# A nanobody against an ABC transporter domain, side chain by side chain

Our starting design is a 121-residue nanobody that sits across helices and loops of an ABC transporter domain-containing protein from the Terrabacteria group. Every structure and binding effect here is computed rather than measured.

The target: MIHISHLTKTFESASDVHALKDVSLDISDGDIFGIIGISGAGKSTLVRCLNMLERPTSGSIEVDGIEVCKLKGRELHEYRRRVAMIFQAFGLLAQKTVLDNVCFPFLASKGTVSAQDKQTAQDLLARVGLASKANAYPAQLSGGQQQRVAIARALACNPEYILCDEATSALDPASTASVLDLLKTINKETGVTIIIITHSMDVVRSTCNNVAVLCHGEIVEKGNVEQVFAHPSHKITKQLLGVEDWHE

The starting nanobody: EVQLVESGGGLVQPGGSLRLSCAASGFVFVMHKMYWVRQAPGKGLEWVSEINPGGDTTKYPDSVKGRFTISRDNAKNTLYLQMNSLRPEDTAVYYCAKLEGHPLFGLSLYRGQGTLVTVSS

Co-folded model of the target and the binder:
């Protein structure tokens, strides 16, 4: 369970940037939760606060009853292992094999890769349909295949949360559908909570149960995807859904 | 290495109370959901209680709900079970536990040595 309370993030500069403005949001265990909004709405800042790559200026983030903004040292490192990231740009190490990429979280967390870790990584590659590619390098894979490797890597340490930051935006429609189906299957089988940051309404409609609409650092609408998309109340939500025209 | 050490068991009369403790080490205790399980003589393991990492969400089966209370002290890496209104059918070895493994390939229950609770007149 994620409880976000009055979360504010300001980047101080010659012109202060108010990336998040009093954001409050609850994300239930086992949900596939969508966060949508226009470019610059604060989506990436919110997800970076959730995995503690950014510390908020004020407010709180409570995960499974733990205030994560106060974590330091070993506890912060353990929290970060429970929260896996999947990026648009895949994040694979080009000089390592596919198998080595999936094993990397084991090496990063404990300094070695055991025989059991390699077996787990091979089993994860089989789960994502890439068993035959274990000895390949990322450059030999399509974008869709690279994203499946990134998903297998994300699963390596059995995360409680997966944060997808535009994870399908560089993929063709068939690869997008395949990756989203894989994520839905993993959610159903493991109960992992998935948070999807996207600008695509079709991704949210096909994959998410609940959604929040972010605009200029604020949540302007939230709820069940079917209700919000059938009966959008905010102008930005209507514009994202194509039921109102954009203005200059 | 993960270690879970239970204590506080003993002989108690029906209607009595006991408080079990579990000392945890070898892992980041505060980040883990914790469990109490029990095994009565000649029976399998029975789930008794569950607590989230922060200690604010607890779950119980109907057999112990309202009588047993799970809690944790994350500063001391200690898990507790307060058992009230004890009944003869609560007689079992009680284990402190956490889940290990991968949900896609198999989960297993890691538990300590246990502490015996006997409820008898």
């Amino acid at each position: 369970m994620i409880h976000i309370s009055h979360l504010t993030k300001t980047f101080e500069s010659a012109s202060d940037v108010h990336a998040l403005k009093d954001v409050s949001l609850d994300i239930s265990d086992g949900d596939i939760f969508g966060i949508i909004g226009i470019s610059g709405a604060g989506k990436s800042t919110l997800v970076r606060c959730l995995n503690m790559l950014e510390r908020p200026t004020s407010g709180s983030i409570e995960v499974d009853g733990i205030e994560v903004c106060k974590l330091k040292g070993r506890e912060l490192h353990e929290y970060r292992r429970r929260v896996a990231m999947i990026f648009q740009a895949f994040g694979l190490l080009a000089q390592k094999t596919v198998l080595d990429n999936v094993c990397f979280p084991f090496l990063a967390s404990k300094g070695t890769v055991s025989a059991q870790d390699k077996q787990t990584a091979q089993d994860l590659l089989a789960r994502v349909g890439l068993a035959s590619k274990a000895n390949a390098y990322p450059a030999q894979l399509s974008g869709g295949q690279q994203q499946r490797v990134a998903i297998a890597r994300a699963l390596a340490c059995n995360p409680e949360y997966i944060l997808c930051d535009e994870a399908t935006s560089a993929l063709d429609p068939a690869s997008t559908a395949s990756v989203l189906d894989l994520l839905k299957t993993i959610n159903k089988e493991t109960g992992v909570t998935i948070i999807i940051i996207t600008h695509s309404m079709d991704v949210v409609r096909s994959t998410c149960n609940n959604v929040a609409v972010l605009c200029h650092g604020e949540i302007v609408e939230k709820g069940n995807v079917e209700q919000v998309f059938a009966h959008p109340s905010h102008k930005i939500t209507k514009q994202l859904l194509g039921v109102e025209d954009w203005h200059e | 290495e993960v270690q879970l050490v239970e204590s506080g068991g003993g002989l108690v009369q029906p209607g009595g109370s006991l408080r079990l403790s579990c000392a945890a080490s070898g892992f980041v205790f505060v980040m883990h959901k914790m469990y109490w399980v029990r095994q009565a003589p000649g029976k399998g393991l029975e789930w008794v209680s569950e607590i989230n990492p922060g200690g604010d969400t607890t779950k119980y089966p109907d057999s112990v709900k309202g009588r047993f209370t799970i809690s944790r002290d994350n500063a001391k890496n200690t898990l507790y079970l307060q058992m009230n209104s004890l009944r003869p059918e609560d007689t079992a070895v009680y284990y402190c536990a956490k889940l290990e493994g991968h949900p896609l390939f198999g989960l297993s229950l890691y538990r300590g040595q246990g502490t015996l609770v006997t409820v008898s007149s």

We number each chain sequentially, without an antibody scheme. In CDR1, Val28, Val30 and Met31 rest around the target helix bearing Glu75 and Arg82. In CDR2, Asn52 and Gly54 hydrogen-bond to the backbone of target Asp64. CDR3, from His102 to Phe105, meets a patch that includes target Leu124, Asn158 and Thr190.

Each candidate carries substitutions in the nanobody and is compared with the current lead, the best design so far.

## CDR1 and the surface around target Ile66

We begin with V30L, at a valine that touches target Ile66 and Glu75. Predicted affinity increases, and this becomes the current lead. Leucine keeps both partners, while its neighbor Met31 now reaches Ile66 too, so the longer side chain may help the loop settle.

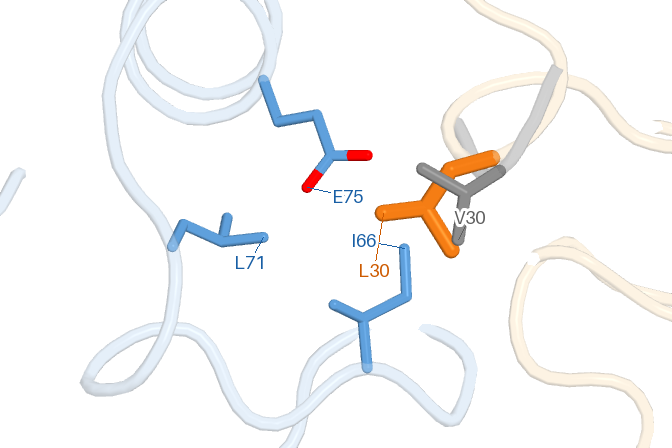
V30L beside target Ile66, Leu71 and Glu75, with the old side chain gray, the new one orange and target residues blue. Dashes in these pictures mark polar contacts in a single prediction; the text follows the consensus of the predictions, so the two can differ.

Next is M31W + D56T. Met31 lies against target Ile66, Leu71, Glu75, Tyr79 and Arg82, while Asp56 sits near the similarly charged target Glu62. The pair increases predicted affinity, and we carry both forward. Trp31 adds target Val63, Val68 and Glu78, and hydrogen-bonds to the Glu75 backbone; Thr56 rests on target Gly65. Fuller hydrophobic packing and less repulsion could both contribute.

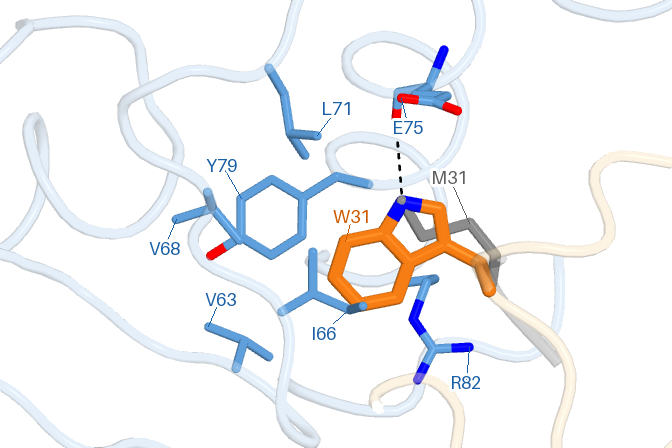
M31W among target Val63, Ile66, Val68, Leu71 and Tyr79.

W31V puts valine in place of that tryptophan, whose contacts span target Val63 to Arg82. Predicted affinity decreases, so Trp31 stays. Valine retains only Glu78 and Arg82, suggesting that a hydrophobic residue here also needs reach.

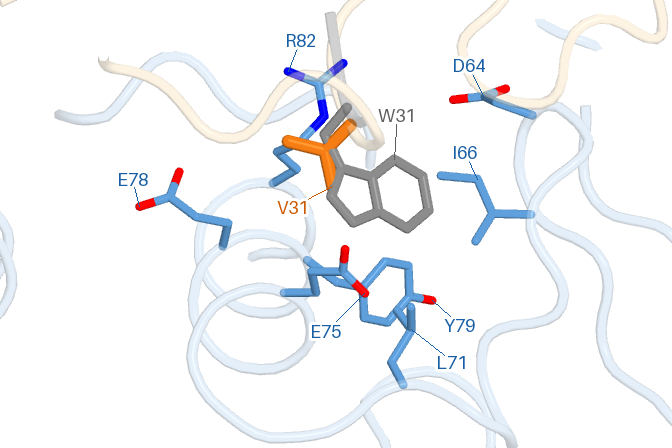
W31V with target Ile66, Leu71, Glu78, Tyr79 and Arg82.

## CDR3 and the surface around target Asn158

Now consider G101H, where the glycine just grazes target Asn158. Predicted affinity decreases sharply, and we keep glycine. No reliable binding arrangement emerges, so we have no contacts to interpret. The loop may lack room for a side chain, or need glycine's backbone freedom.

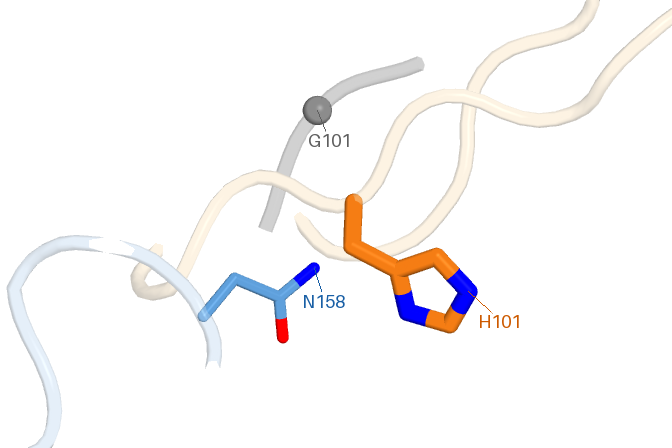
G101H near target Asn158, with the variant laid onto the earlier design's pose.

Further along, P103R replaces a proline resting on target Asn158 and Thr190. We see a large increase in predicted affinity, making this the current lead. Arg103 forms a salt bridge with target Glu160, hydrogen-bonds to the Pro159 backbone and lies along Thr190 and Val192, while its own backbone bonds to Asn158. Arginine probably suits this spot because its long stem packs while its charged tip finds polar partners.

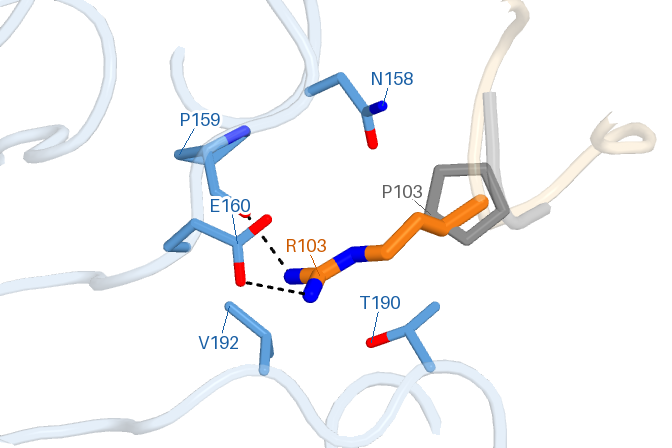
P103R with target Asn158, Pro159, Glu160, Thr190 and Val192.

What about L104D? In the current lead, this leucine touches target Thr190. Predicted affinity decreases, and leucine stays. Aspartate gains a salt bridge to target Arg127, but the nanobody's Arg103 loses its bond to target Pro159. The new pairing may not repay that loss and the cost of stripping water from a charge.

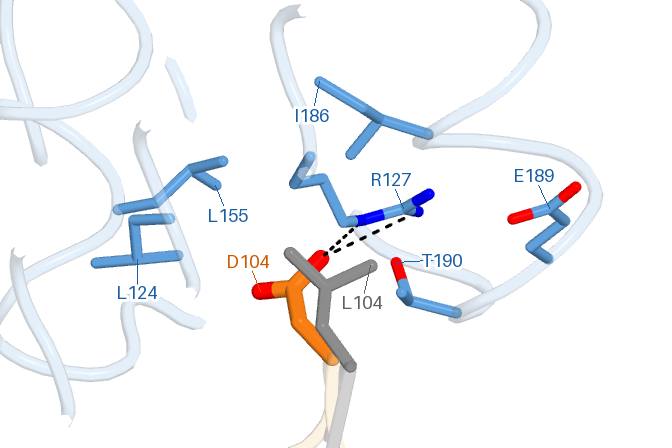
L104D with target Leu124, Arg127, Glu189 and Thr190.

## CDR2 and its combinations with CDR3

P53L + G101Y changes a proline lying against target Asp64 and a glycine whose backbone now hydrogen-bonds to target Asn158. The decrease in predicted affinity is large, and neither is kept. This candidate cannot be placed confidently on the target. That echoes G101H and makes position 101 a suspect, though Leu53 may contribute.

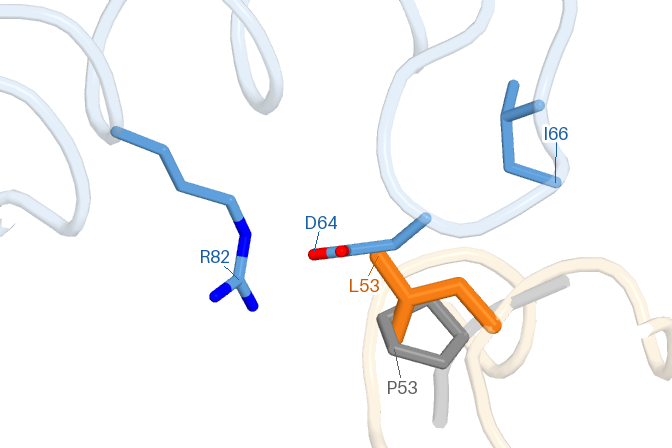
P53L near target Asp64, Ile66 and Arg82.

In T56S + F105Y, the threonine starts on target Gly65 and the phenylalanine on target Asp123 and Leu124. Together they decrease predicted affinity, leaving the current lead in place. Ser56 hardly reaches Gly65, and Tyr105 hydrogen-bonds to Asp123 but gives up Leu124. Lost packing at either position could be responsible.

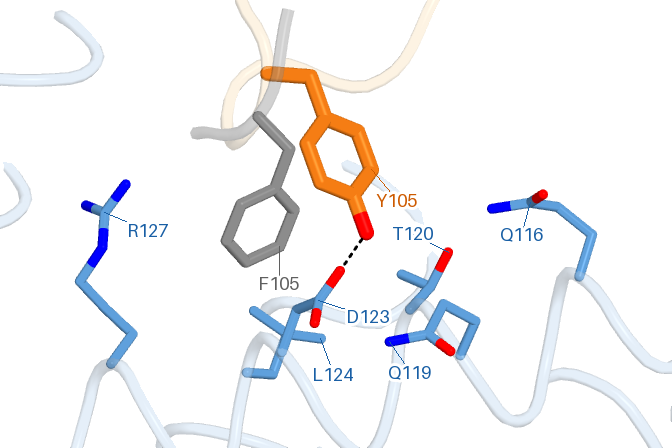
F105Y with target Thr120, Asp123, Leu124 and Arg127.

With P53R, we change only the proline beside target Asp64. Predicted affinity decreases, so proline remains. Arginine makes salt bridges with target Asp64 and Glu160, but also approaches the positive target Arg82, and the nanobody's Arg103 loses touch with target Val192. Those costs, or the loss of proline's rigidity, may outweigh the gains.

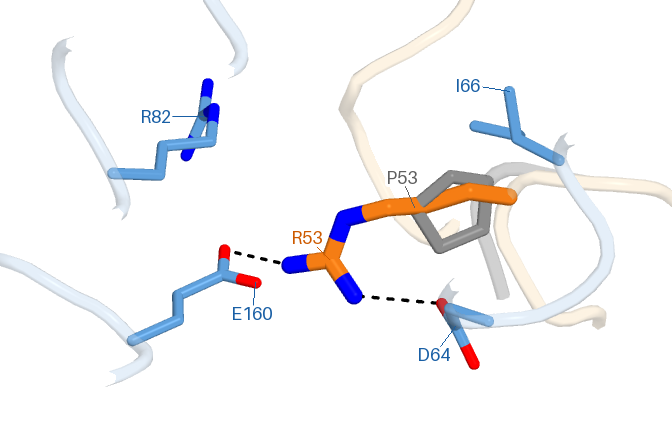
P53R among target Asp64, Ile66, Arg82 and Glu160.

## The face formed by CDR1 and CDR2

W31N exchanges the tryptophan nestled among target Val63, Ile66, Val68, Leu71 and Tyr79 for asparagine. Predicted affinity decreases steeply, and we retain tryptophan. Asn31 touches only target Glu78 and Arg82, without the backbone hydrogen bond that valine preserved. A small, polar side chain seems especially ill suited to this hydrophobic pocket.

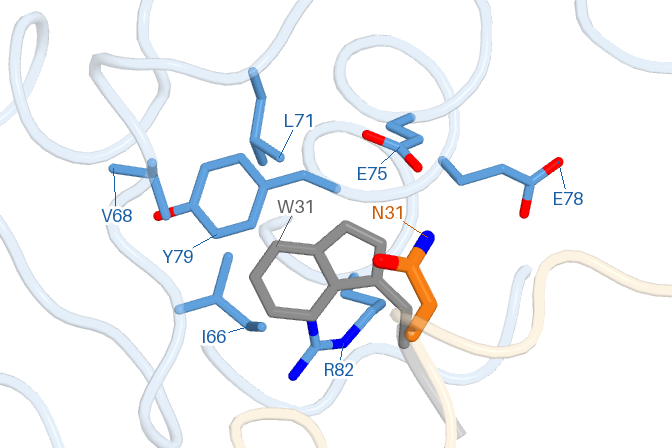
W31N with target Ile66, Val68, Leu71, Glu78 and Arg82.

P53Y brings an aromatic ring to the proline's place against target Asp64. The result is a decrease in predicted affinity, and the current lead stands. Tyrosine keeps Asp64 and adds a hydrogen bond to target Glu160, so the contacts don't explain it. As with arginine, losing proline's backbone constraint may matter.

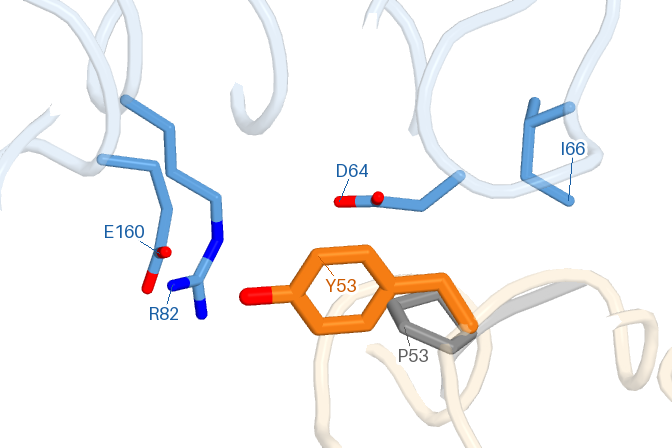
P53Y beside target Asp64, Ile66, Arg82 and Glu160.

Now take L30R + N52K. Leu30 touches target Ile66 and Glu75, and Asn52 bonds to the backbone of target Asp64. Predicted affinity decreases greatly, and we adopt neither. Arg30 forms a salt bridge with target Glu75, as does Lys52 with target Asp29. However, the Asp64 bond disappears, Trp31 loses its bond to target Glu75, and Val28 loses target Arg74 and Glu75. The added charges apparently cannot compensate, though we cannot separate their effects.

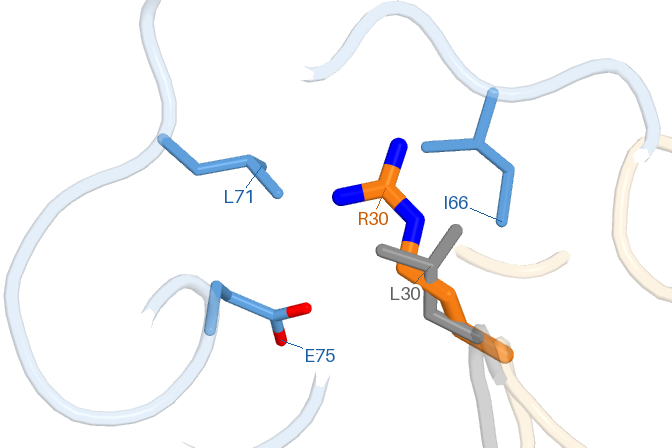
L30R with target Ile66, Leu71 and Glu75.

## CDR3 against the target helices

L104P puts proline where leucine meets target Thr190. Here predicted affinity decreases by a wide margin, so we keep leucine. Proline contacts target Leu124, Arg127 and Leu155 instead, while the nanobody's His102 gains contacts and Arg103 loses target Val192. This suggests an unfavorable reshaping of the loop.

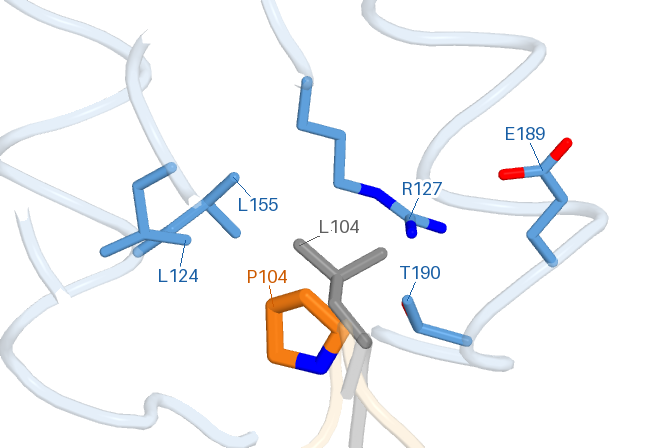
L104P among target Leu124, Arg127, Leu155 and Thr190.

H102F replaces a histidine that touches target Asn158 and hydrogen-bonds to the backbone of target Leu155. Predicted affinity is essentially unchanged, and histidine stays. Phenylalanine loses that bond but adds packing against target Phe106, Thr120 and Ala156, while the nanobody's Arg103 switches its hydrogen bond from target Pro159 to Gly191. Gains and losses plausibly cancel.

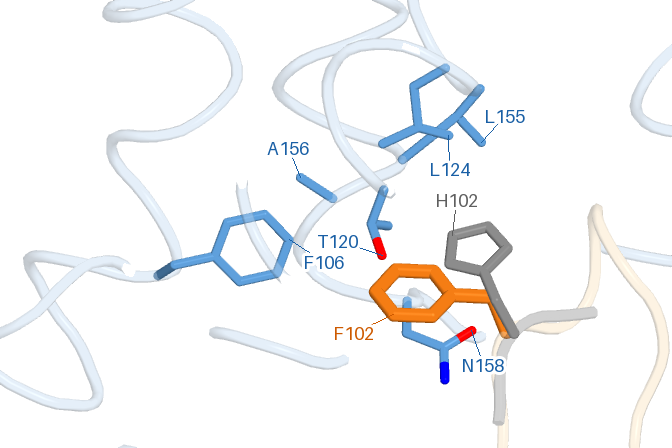
H102F with target Phe106, Thr120, Leu155, Ala156 and Asn158.

## The whole interface

The best design in this ranked series is V30L + M31W + D56T + P103R. Its interface is confidently modelled, and its predicted affinity is far above the start's.

Its sequence: EVQLVESGGGLVQPGGSLRLSCAASGFVFLWHKMYWVRQAPGKGLEWVSEINPGGTTTKYPDSVKGRFTISRDNAKNTLYLQMNSLRPEDTAVYYCAKLEGHRLFGLSLYRGQGTLVTVSS

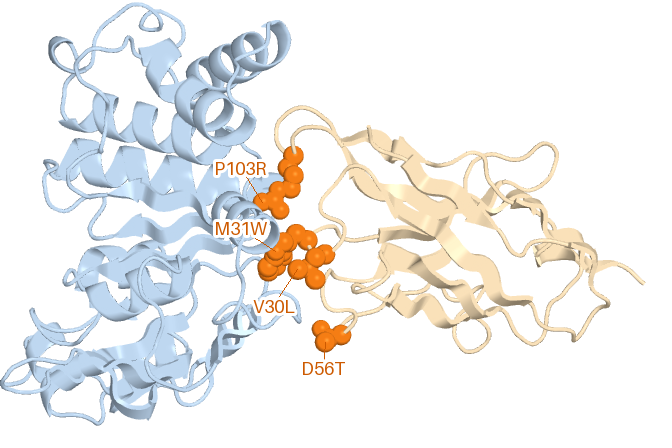
The final complex, with the target pale blue, the nanobody pale orange and side chains that differ from the start as orange spheres.

So what does this target want? The predictions favor a large aromatic residue at nanobody position 31, filling the pocket around target Ile66 and Tyr79, and arginine at 103, reaching target Glu160. In support, they favor leucine at 30 and 104, proline at 53 and glycine at 101, with either histidine or phenylalanine at 102. The nanobody's Asn52, Thr56 and Phe105 also look worth keeping, although that evidence comes from paired substitutions.

The predictions argue against small residues at 31, bulk at 101, and aspartate or proline at 104. They also disfavor adding a salt bridge at the expense of existing packing and backbone hydrogen bonds.